The target is a ChrR-like cupin domain-containing protein from Micromonosporaceae, and the sequence shown may be just one domain of it.

Target sequence: MDRLTMLDSAEIDRLPWWPVPGCPGVAAKDLWSAGDQHDALISYRPGCCTPGRPHLTAHQHIWVVAGSAMIAGRTAAAGSYLHVPPRTAHPITAGPQGCLLLQIHRPLPHGGEHPPTLG

Starting binder: GREEKLRKLREVERTLEGEIRELEEDLRKAREEDRDNIKLFIAVLKWMLELIRGAIRRLERGEPGSEEEAEAYIRWAML

Predicted structure:
Amino acid sequence: MDRLTMLDSAEIDRLPWWPVPGCPGVAAKDLWSAGDQHDALISYRPGCCTPGRPHLTAHQHIWVVAGSAMIAGRTAAAGSYLHVPPRTAHPITAGPQGCLLLQIHRPLPHGGEHPPTLG
Amino acid sequence: GREEKLRKLREVERTLEGEIRELEEDLRKAREEDRDNIKLFIAVLKWMLELIRGAIRRLERGEPGSEEEAEAYIRWAML
């Protein structure tokens, strides 16, 4: 049974940022994980980008917490939500004020997700 | 420790290699309008794979800062 997790702003502020390799000006902060699931904040300095690697077996949900970004050819301001299905790239370029994103990563279940079809 | 990080990085390496193979198969079967997107996906994953392999080599050699770097790459693979 999972327990309730709450982090207040001071607790979040104390968590470490780590630089996203290969993506200058982009850093992430891990908020929560369980197995292959994870939630993170991702901070972009103005104009910085990530390629939005496709995950072949995971859904991602992205909320724009602050600033703005160009995502999949559309401008997404604070308050915007995206669902990224498996096998979908989502390149992100931060707007002129940068951006802060909440990313929620949810893999599909391993090995047991479908019983065999009989018949 | 260093051995645990190596194990995790090699697991990431294997995962990326598998994903690339799957996308290369997808590319062989793809309709014309989908081919450019699949090529882009493969290119992104290959770029990540090369960076991961570099991090593995630096960690194996014990270069300064290689353990912190390895930790960032392990976390990156989950993004």

The binder is a 79-residue minibinder with three helices. Helix 1 rests against target L56 and forms salt bridges with target R53 and R87. Helix 2 covers target P51, R53 and P54, while helix 3 lies along the target loop from W18 to P21. The binder's last residue, L79, meets target W18 and I42, and its backbone hydrogen-bonds to target H55, Q60 and Q103. All structures and effects described here are computed predictions, not measurements.

Problem: The mutation is A to D at position 72, in helix 3, where alanine only grazes target W18, P19 and P21. How does the mutant compare with the starting design?

Solution: It is predicted to bind better and becomes the best design so far. D72 rests against target W18 and P19, so its extra length probably helps it reach this loop.

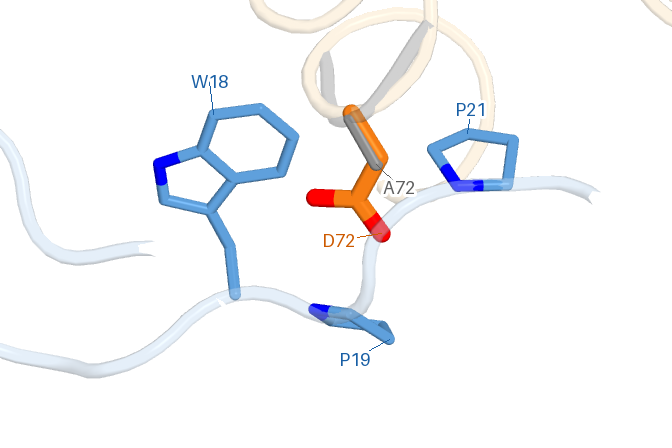
A to D at position 72, with the old side chain gray, the new one orange, and target W18, P19 and P21 blue. Throughout, dashed lines are the polar contacts of just the one model drawn; the discussion ignores those that don't recur across predictions.

Problem: Helix 3 takes R to M at position 75 and W to V at position 76. R75 lies against target W18 and forms a salt bridge with target D30, while W76 touches target W18 and P21. What happens?

Solution: The mutant is predicted to bind far worse and is dropped. It cannot be placed reliably on the target, so its contacts are unknown. Losing a charge pair, a broad aromatic surface, or both could be responsible.

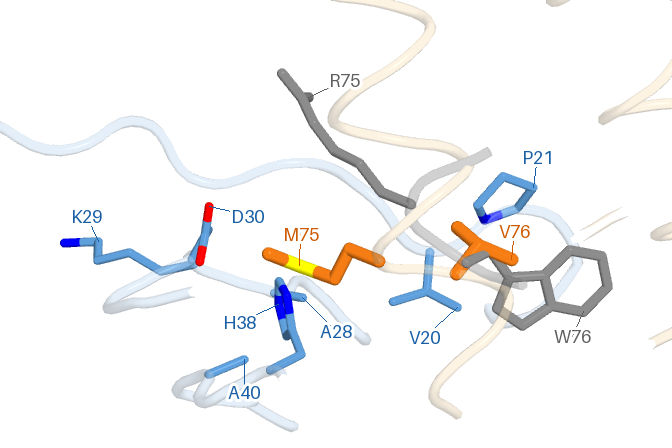
R to M at position 75 and W to V at position 76, near target V20, P21 and D30.

Problem: I to T at position 52, in helix 2, comes with M to R at position 78, in helix 3. I52 has no lasting target contact, and M78 leans on target H38. What is the effect?

Solution: This pair is predicted to bind better, and both mutations are kept. T52 stays off the target, while R78 brushes target S33, G35, Q37, H38, H55 and H105. A long, charged side chain may suit this polar patch, although neither mutation is tested alone.

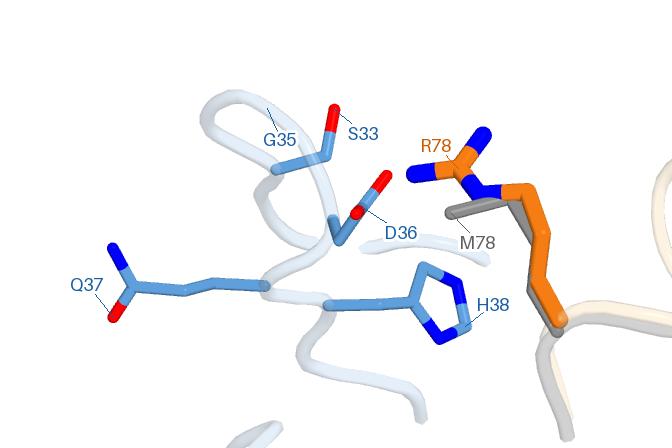
M to R at position 78, near target S33, G35, Q37 and H38.

Problem: Binder E67, in helix 3, makes no consistent contact with the target. What follows from E to M at position 67?

Solution: Predicted binding is about the same, and the mutation is not kept. Methionine does not engage the target either, which likely explains the result.

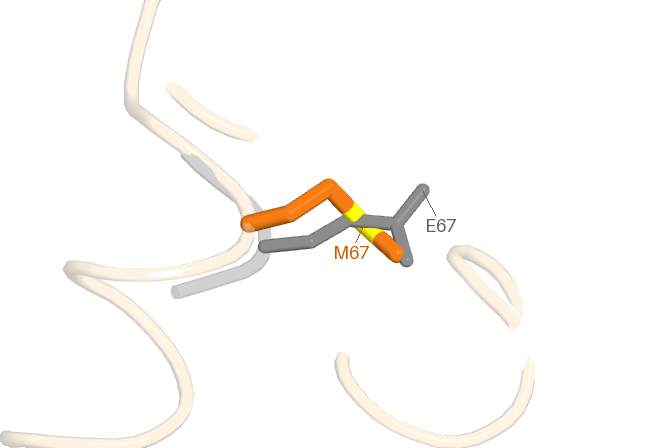
E to M at position 67, with no target residue close enough to draw.

Problem: The mutations are M to D at position 48, in helix 2, and A to E at position 77, in helix 3. M48 lies along target R53, and A77 lightly touches target R53 and H55. How does the mutant fare?

Solution: It is predicted to bind far worse and is discarded. Both new acids form salt bridges with target R53, but binder L79 trades target A28 and I42 for H38. With binder E19 already paired to that arginine, the added acids may crowd like charges together and unsettle the binder's tail.

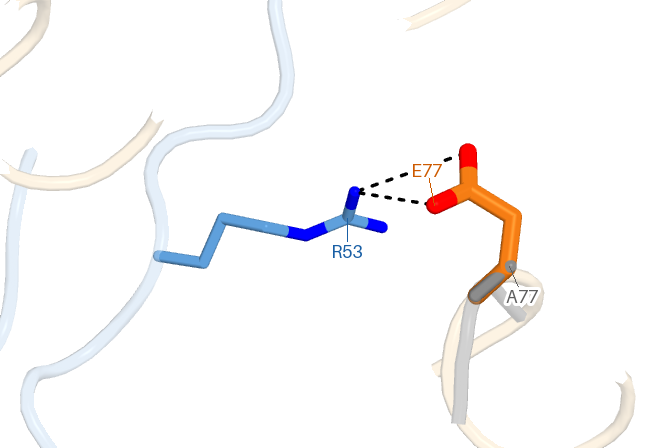
A to E at position 77, beside target R53.

Problem: E to M at position 19, in helix 1, accompanies R to Y at position 75. E19 pairs with target R53 and touches target L56. In the best design so far, R75 rests only on target W18. What results?

Solution: The mutant is predicted to bind much worse, so neither mutation stays. M19 keeps target L56 but loses the salt bridge. Y75 touches target W18, A28 and D30, hydrogen-bonding to the last, yet binder W76 and L79 both lose target W18. The missing charge pair or the disturbed packing may outweigh the gains.

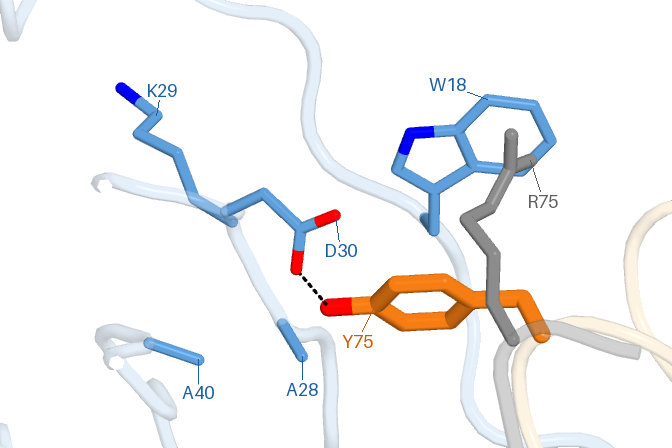
R to Y at position 75, near target W18, A28 and D30.

Problem: Binder A77 sits just within reach of target R53 and H55. What does A to W at position 77 do?

Solution: With tryptophan the design is predicted to bind worse, so alanine stays. W77 lies against target R53 and hydrogen-bonds to it through the binder backbone. However, binder E19 loses its salt bridge to that arginine, and binder L79 loses its hydrogen bond to target H55. The large ring seems to displace existing interactions.

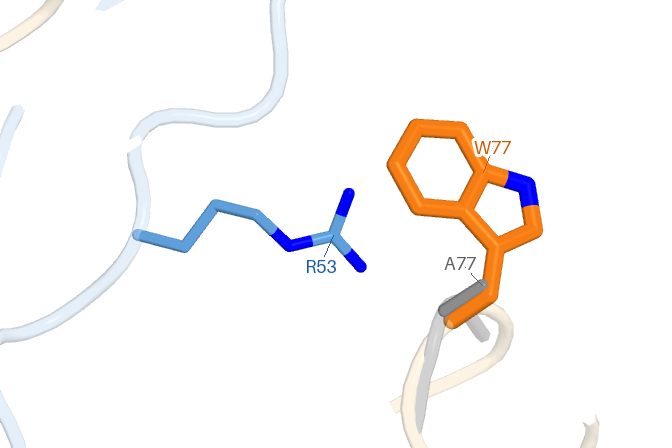
A to W at position 77, beside target R53.

Problem: Helix 2 takes F to K at position 41 and V to A at position 44. F41 covers target P54, R87, T88 and A89, and V44 sits against target P51, R53 and P54. How does this compare?

Solution: It is predicted to bind far worse and is set aside. K41 still touches target P54 and A89 and hydrogen-bonds to the backbone of target R87, but A44 only skims target P51. Thinner packing over the prolines, or a positive charge near the target's arginines, could explain the drop.

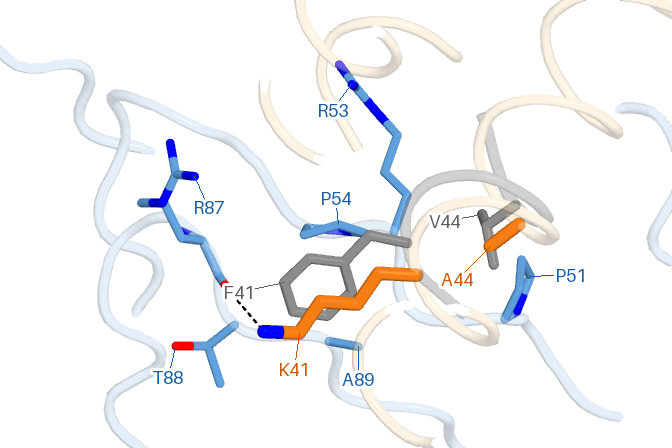
F to K at position 41 and V to A at position 44, near target P51, P54, R87 and A89.

Problem: Binder D36, in helix 2, has no stable partner on the target. What comes of D to E at position 36?

Solution: The mutant is predicted to bind about equally well, and aspartate stays. E36 keeps the charge and also finds no partner, so the interface probably sees little difference.

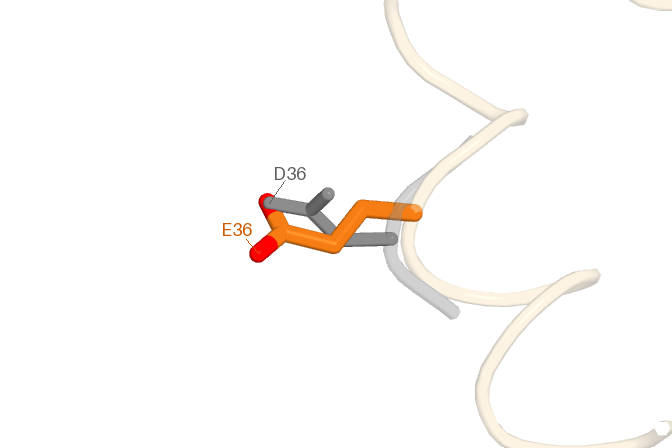
D to E at position 36, with no target residue close enough to draw.

Problem: L to P at position 23, in helix 1, is combined with R to I at position 75. L23 contacts target L56, and R75 contacts target W18. What is the outcome?

Solution: This combination is predicted to bind far worse and is dropped. Both new residues keep those partners, but binder E22 loses target L56 and binder F41 loses target T88 and A89. Proline may distort helix 1, though the loss of arginine could also contribute.

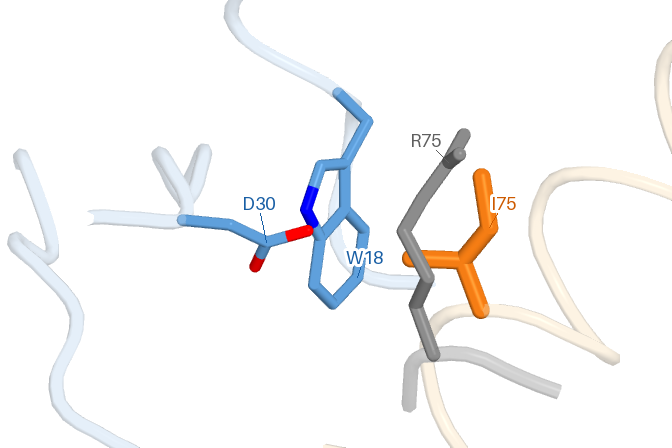
R to I at position 75, near target W18 and D30.

Problem: The mutant carries L to Y at position 51, in helix 2, and R to V at position 75. L51 grazes target G22, and R75 leans on target W18. Which way does the prediction go?

Solution: It is predicted to bind far worse, and neither mutation is kept. No reliable arrangement of the complex emerges, so contacts cannot explain the result. Every replacement of R75 so far has accompanied a large drop, but always alongside another mutation.

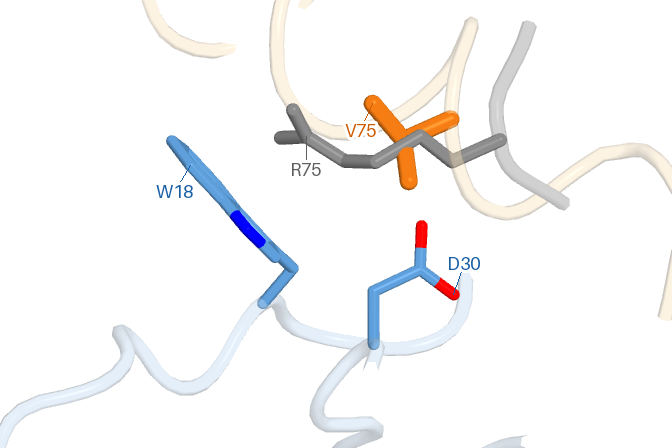
R to V at position 75, near target W18 and D30.

Problem: W to F at position 47, in helix 2, comes with W to V at position 76. W47 touches target G22 and P51, and W76 spans target W18, V20 and P21. What happens?

Solution: The pair is predicted to bind much worse, so both tryptophans stay. F47 has no lasting target contact, V76 misses target V20, and binder L79 slips off target A28 and I42. The smaller side chains probably leave gaps along the target loop.

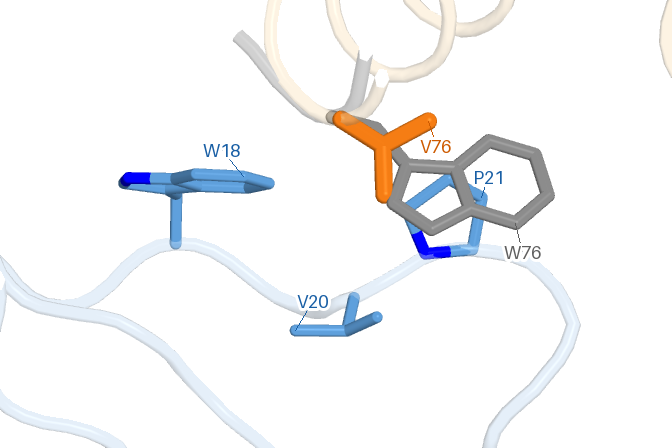
W to V at position 76, near target W18, V20 and P21.

Problem: F to N at position 41 is paired with E to M at position 67. F41 lies over target P54, R87, T88 and A89, while E67 is off the interface. How does this mutant fare?

Solution: It is predicted to bind better, and both mutations enter the best design so far. N41 keeps target P54 and hydrogen-bonds to the backbone of target R87 and A89. M67 still has no partner and changed little on its own, so the gain likely comes from asparagine, whose small, neutral amide suits exposed backbone.

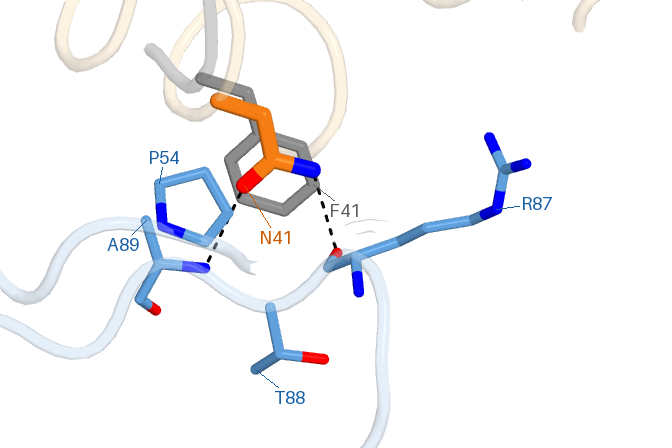
F to N at position 41, near target P54, R87, T88 and A89.

Problem: Helix 3 takes D to Y at position 72 and Y to F at position 73. D72 now touches target P19, and Y73 touches target P21. What is the effect?

Solution: Predicted binding is essentially unchanged, and neither mutation is adopted. Y72 spreads over target W18, P19 and P21 with no evident benefit. F73 keeps target P21, which suggests that this contact needs the ring more than the hydroxyl.

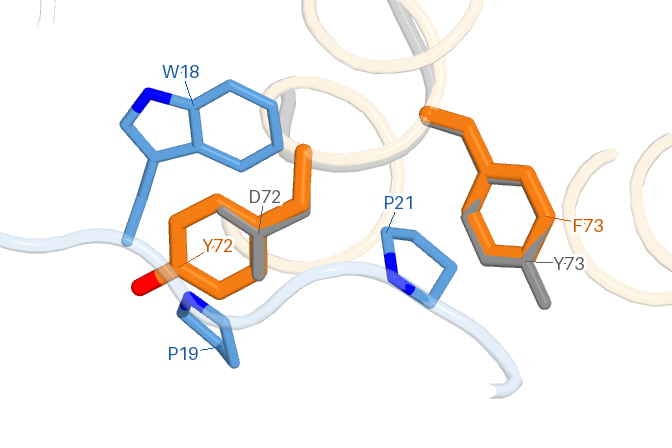
D to Y at position 72 and Y to F at position 73, near target W18, P19 and P21.

Problem: Binder W76 lies across target W18, V20 and P21. What does W to D at position 76 do?

Solution: The mutant is predicted to bind worse, so tryptophan remains. D76 reaches target W18 and P21 but not V20. A short, charged side chain is probably a poor cover for this nonpolar surface.

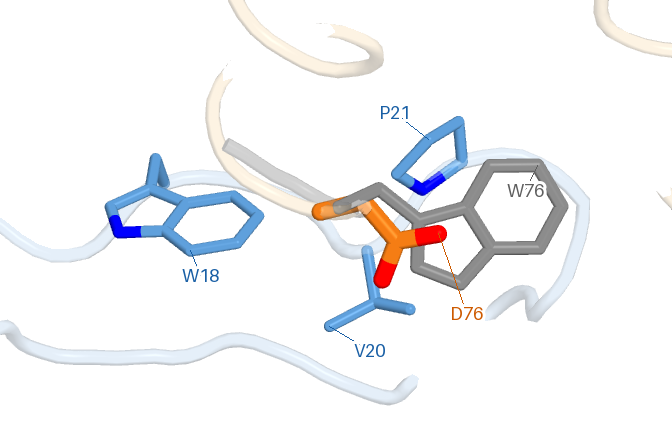
W to D at position 76, near target W18, V20 and P21.

Problem: N to F at position 41 accompanies R to K at position 78. N41 touches target P54 and bonds to the backbone of target R87 and A89, while R78 skims the polar patch around target H38. What results?

Solution: This mutant is predicted to bind worse and is not kept. F41 restores broad packing without the hydrogen bonds, and K78 brushes only target H38 and H105. The result fits a preference for asparagine at position 41, though lysine's shorter reach may also matter.

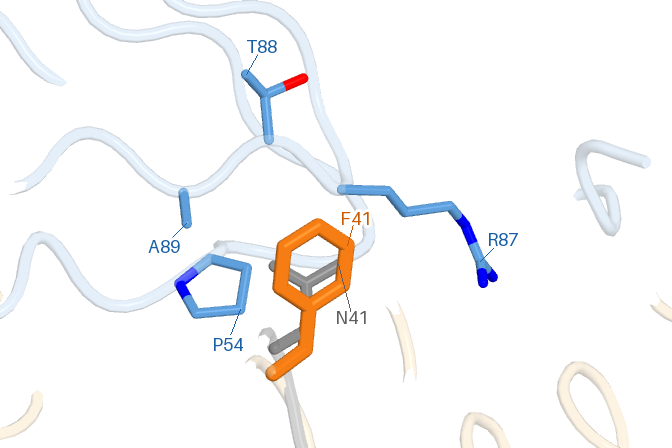
N to F at position 41, near target P54, R87, T88 and A89.

Problem: Helix 2 takes L to M at position 40 and N to W at position 41. L40 rests on target A89, beside the hydrogen bonds from N41 to target R87 and A89. How does this compare?

Solution: It is predicted to bind worse, and both mutations are dropped. M40 leaves the target, and W41 touches target P54, R87 and A89 without hydrogen bonds. Binder V44 and L45 lose target P54, suggesting that the bulky ring shifts helix 2.

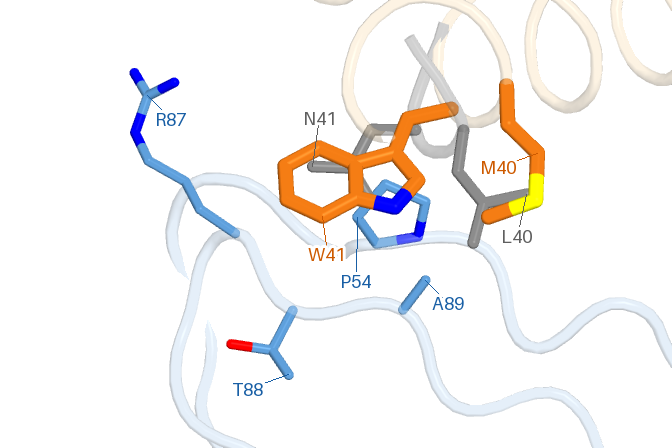
L to M at position 40 and N to W at position 41, near target P54, R87 and A89.

Problem: L to Y at position 51 is combined with R to L at position 78. L51 just reaches target G22, and R78 lightly contacts the patch that includes target S33, Q37 and H38. What happens?

Solution: The pair is predicted to bind far worse and is discarded. Y51 presses on target P21 and G22, while L78 only grazes target H38, H55 and H105. Binder W76 loses target P21, and binder L79 loses target A28 and I42. Tyrosine may crowd the loop, or leucine may suit the polar patch poorly.

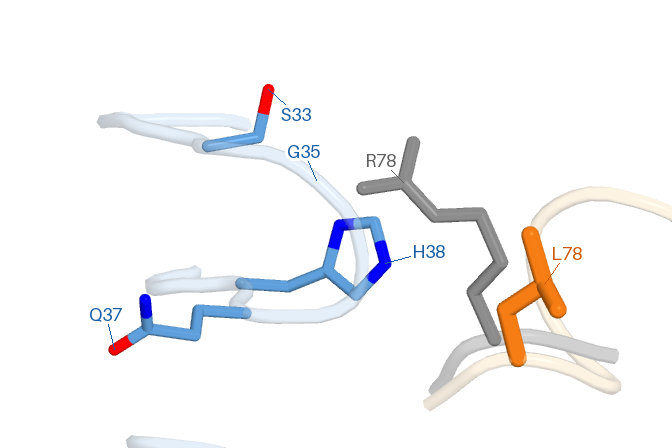
R to L at position 78, near target S33, G35, Q37 and H38.

The best design overall is predicted to bind far better than the start, with a confidently modelled interface. It carries A to D at position 72, I to T at position 52, M to R at position 78, F to N at position 41 and E to M at position 67.

Final binder: GREEKLRKLREVERTLEGEIRELEEDLRKAREEDRDNIKLNIAVLKWMLELTRGAIRRLERGEPGSMEEAEDYIRWARL

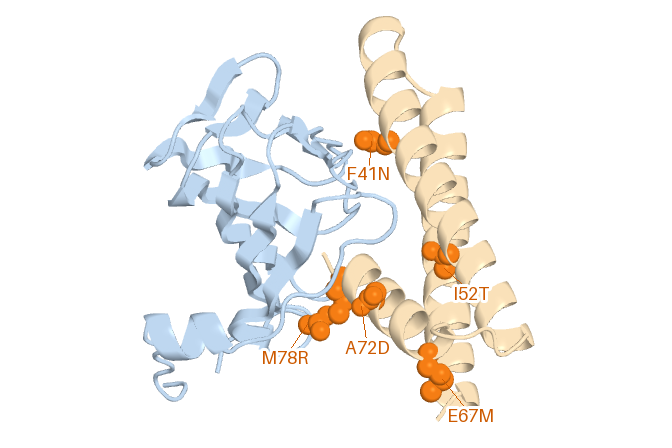
The final complex, with the target pale blue, the binder pale orange, and side chains that differ from the start as orange spheres.

Against this target, the predictions favor a small, neutral hydrogen-bonding side chain at binder position 41, facing the backbone of target R87 and A89. They favor tryptophan at position 76 over target W18, V20 and P21, and more reach than alanine offers at position 72. On the less direct evidence of paired mutations, they also favor arginine at positions 75 and 78, and nonpolar packing from binder V44, W47 and M48 around target P51 to P54. The favored design keeps the binder acids E19, E22 and D26 paired with target R53 or R87. It also seats binder L79 against target W18, A28 and I42, with its backbone bonded to target H55, Q60 and Q103.

The predictions disfavor a bulky ring at position 77 and, more tentatively, extra acids around target R53, proline in helix 1 and tyrosine at position 51. The mutations tried at positions 36 and 67, away from the interface, make little difference. A new contact tends not to improve predicted binding when it comes at the cost of those made by binder L79.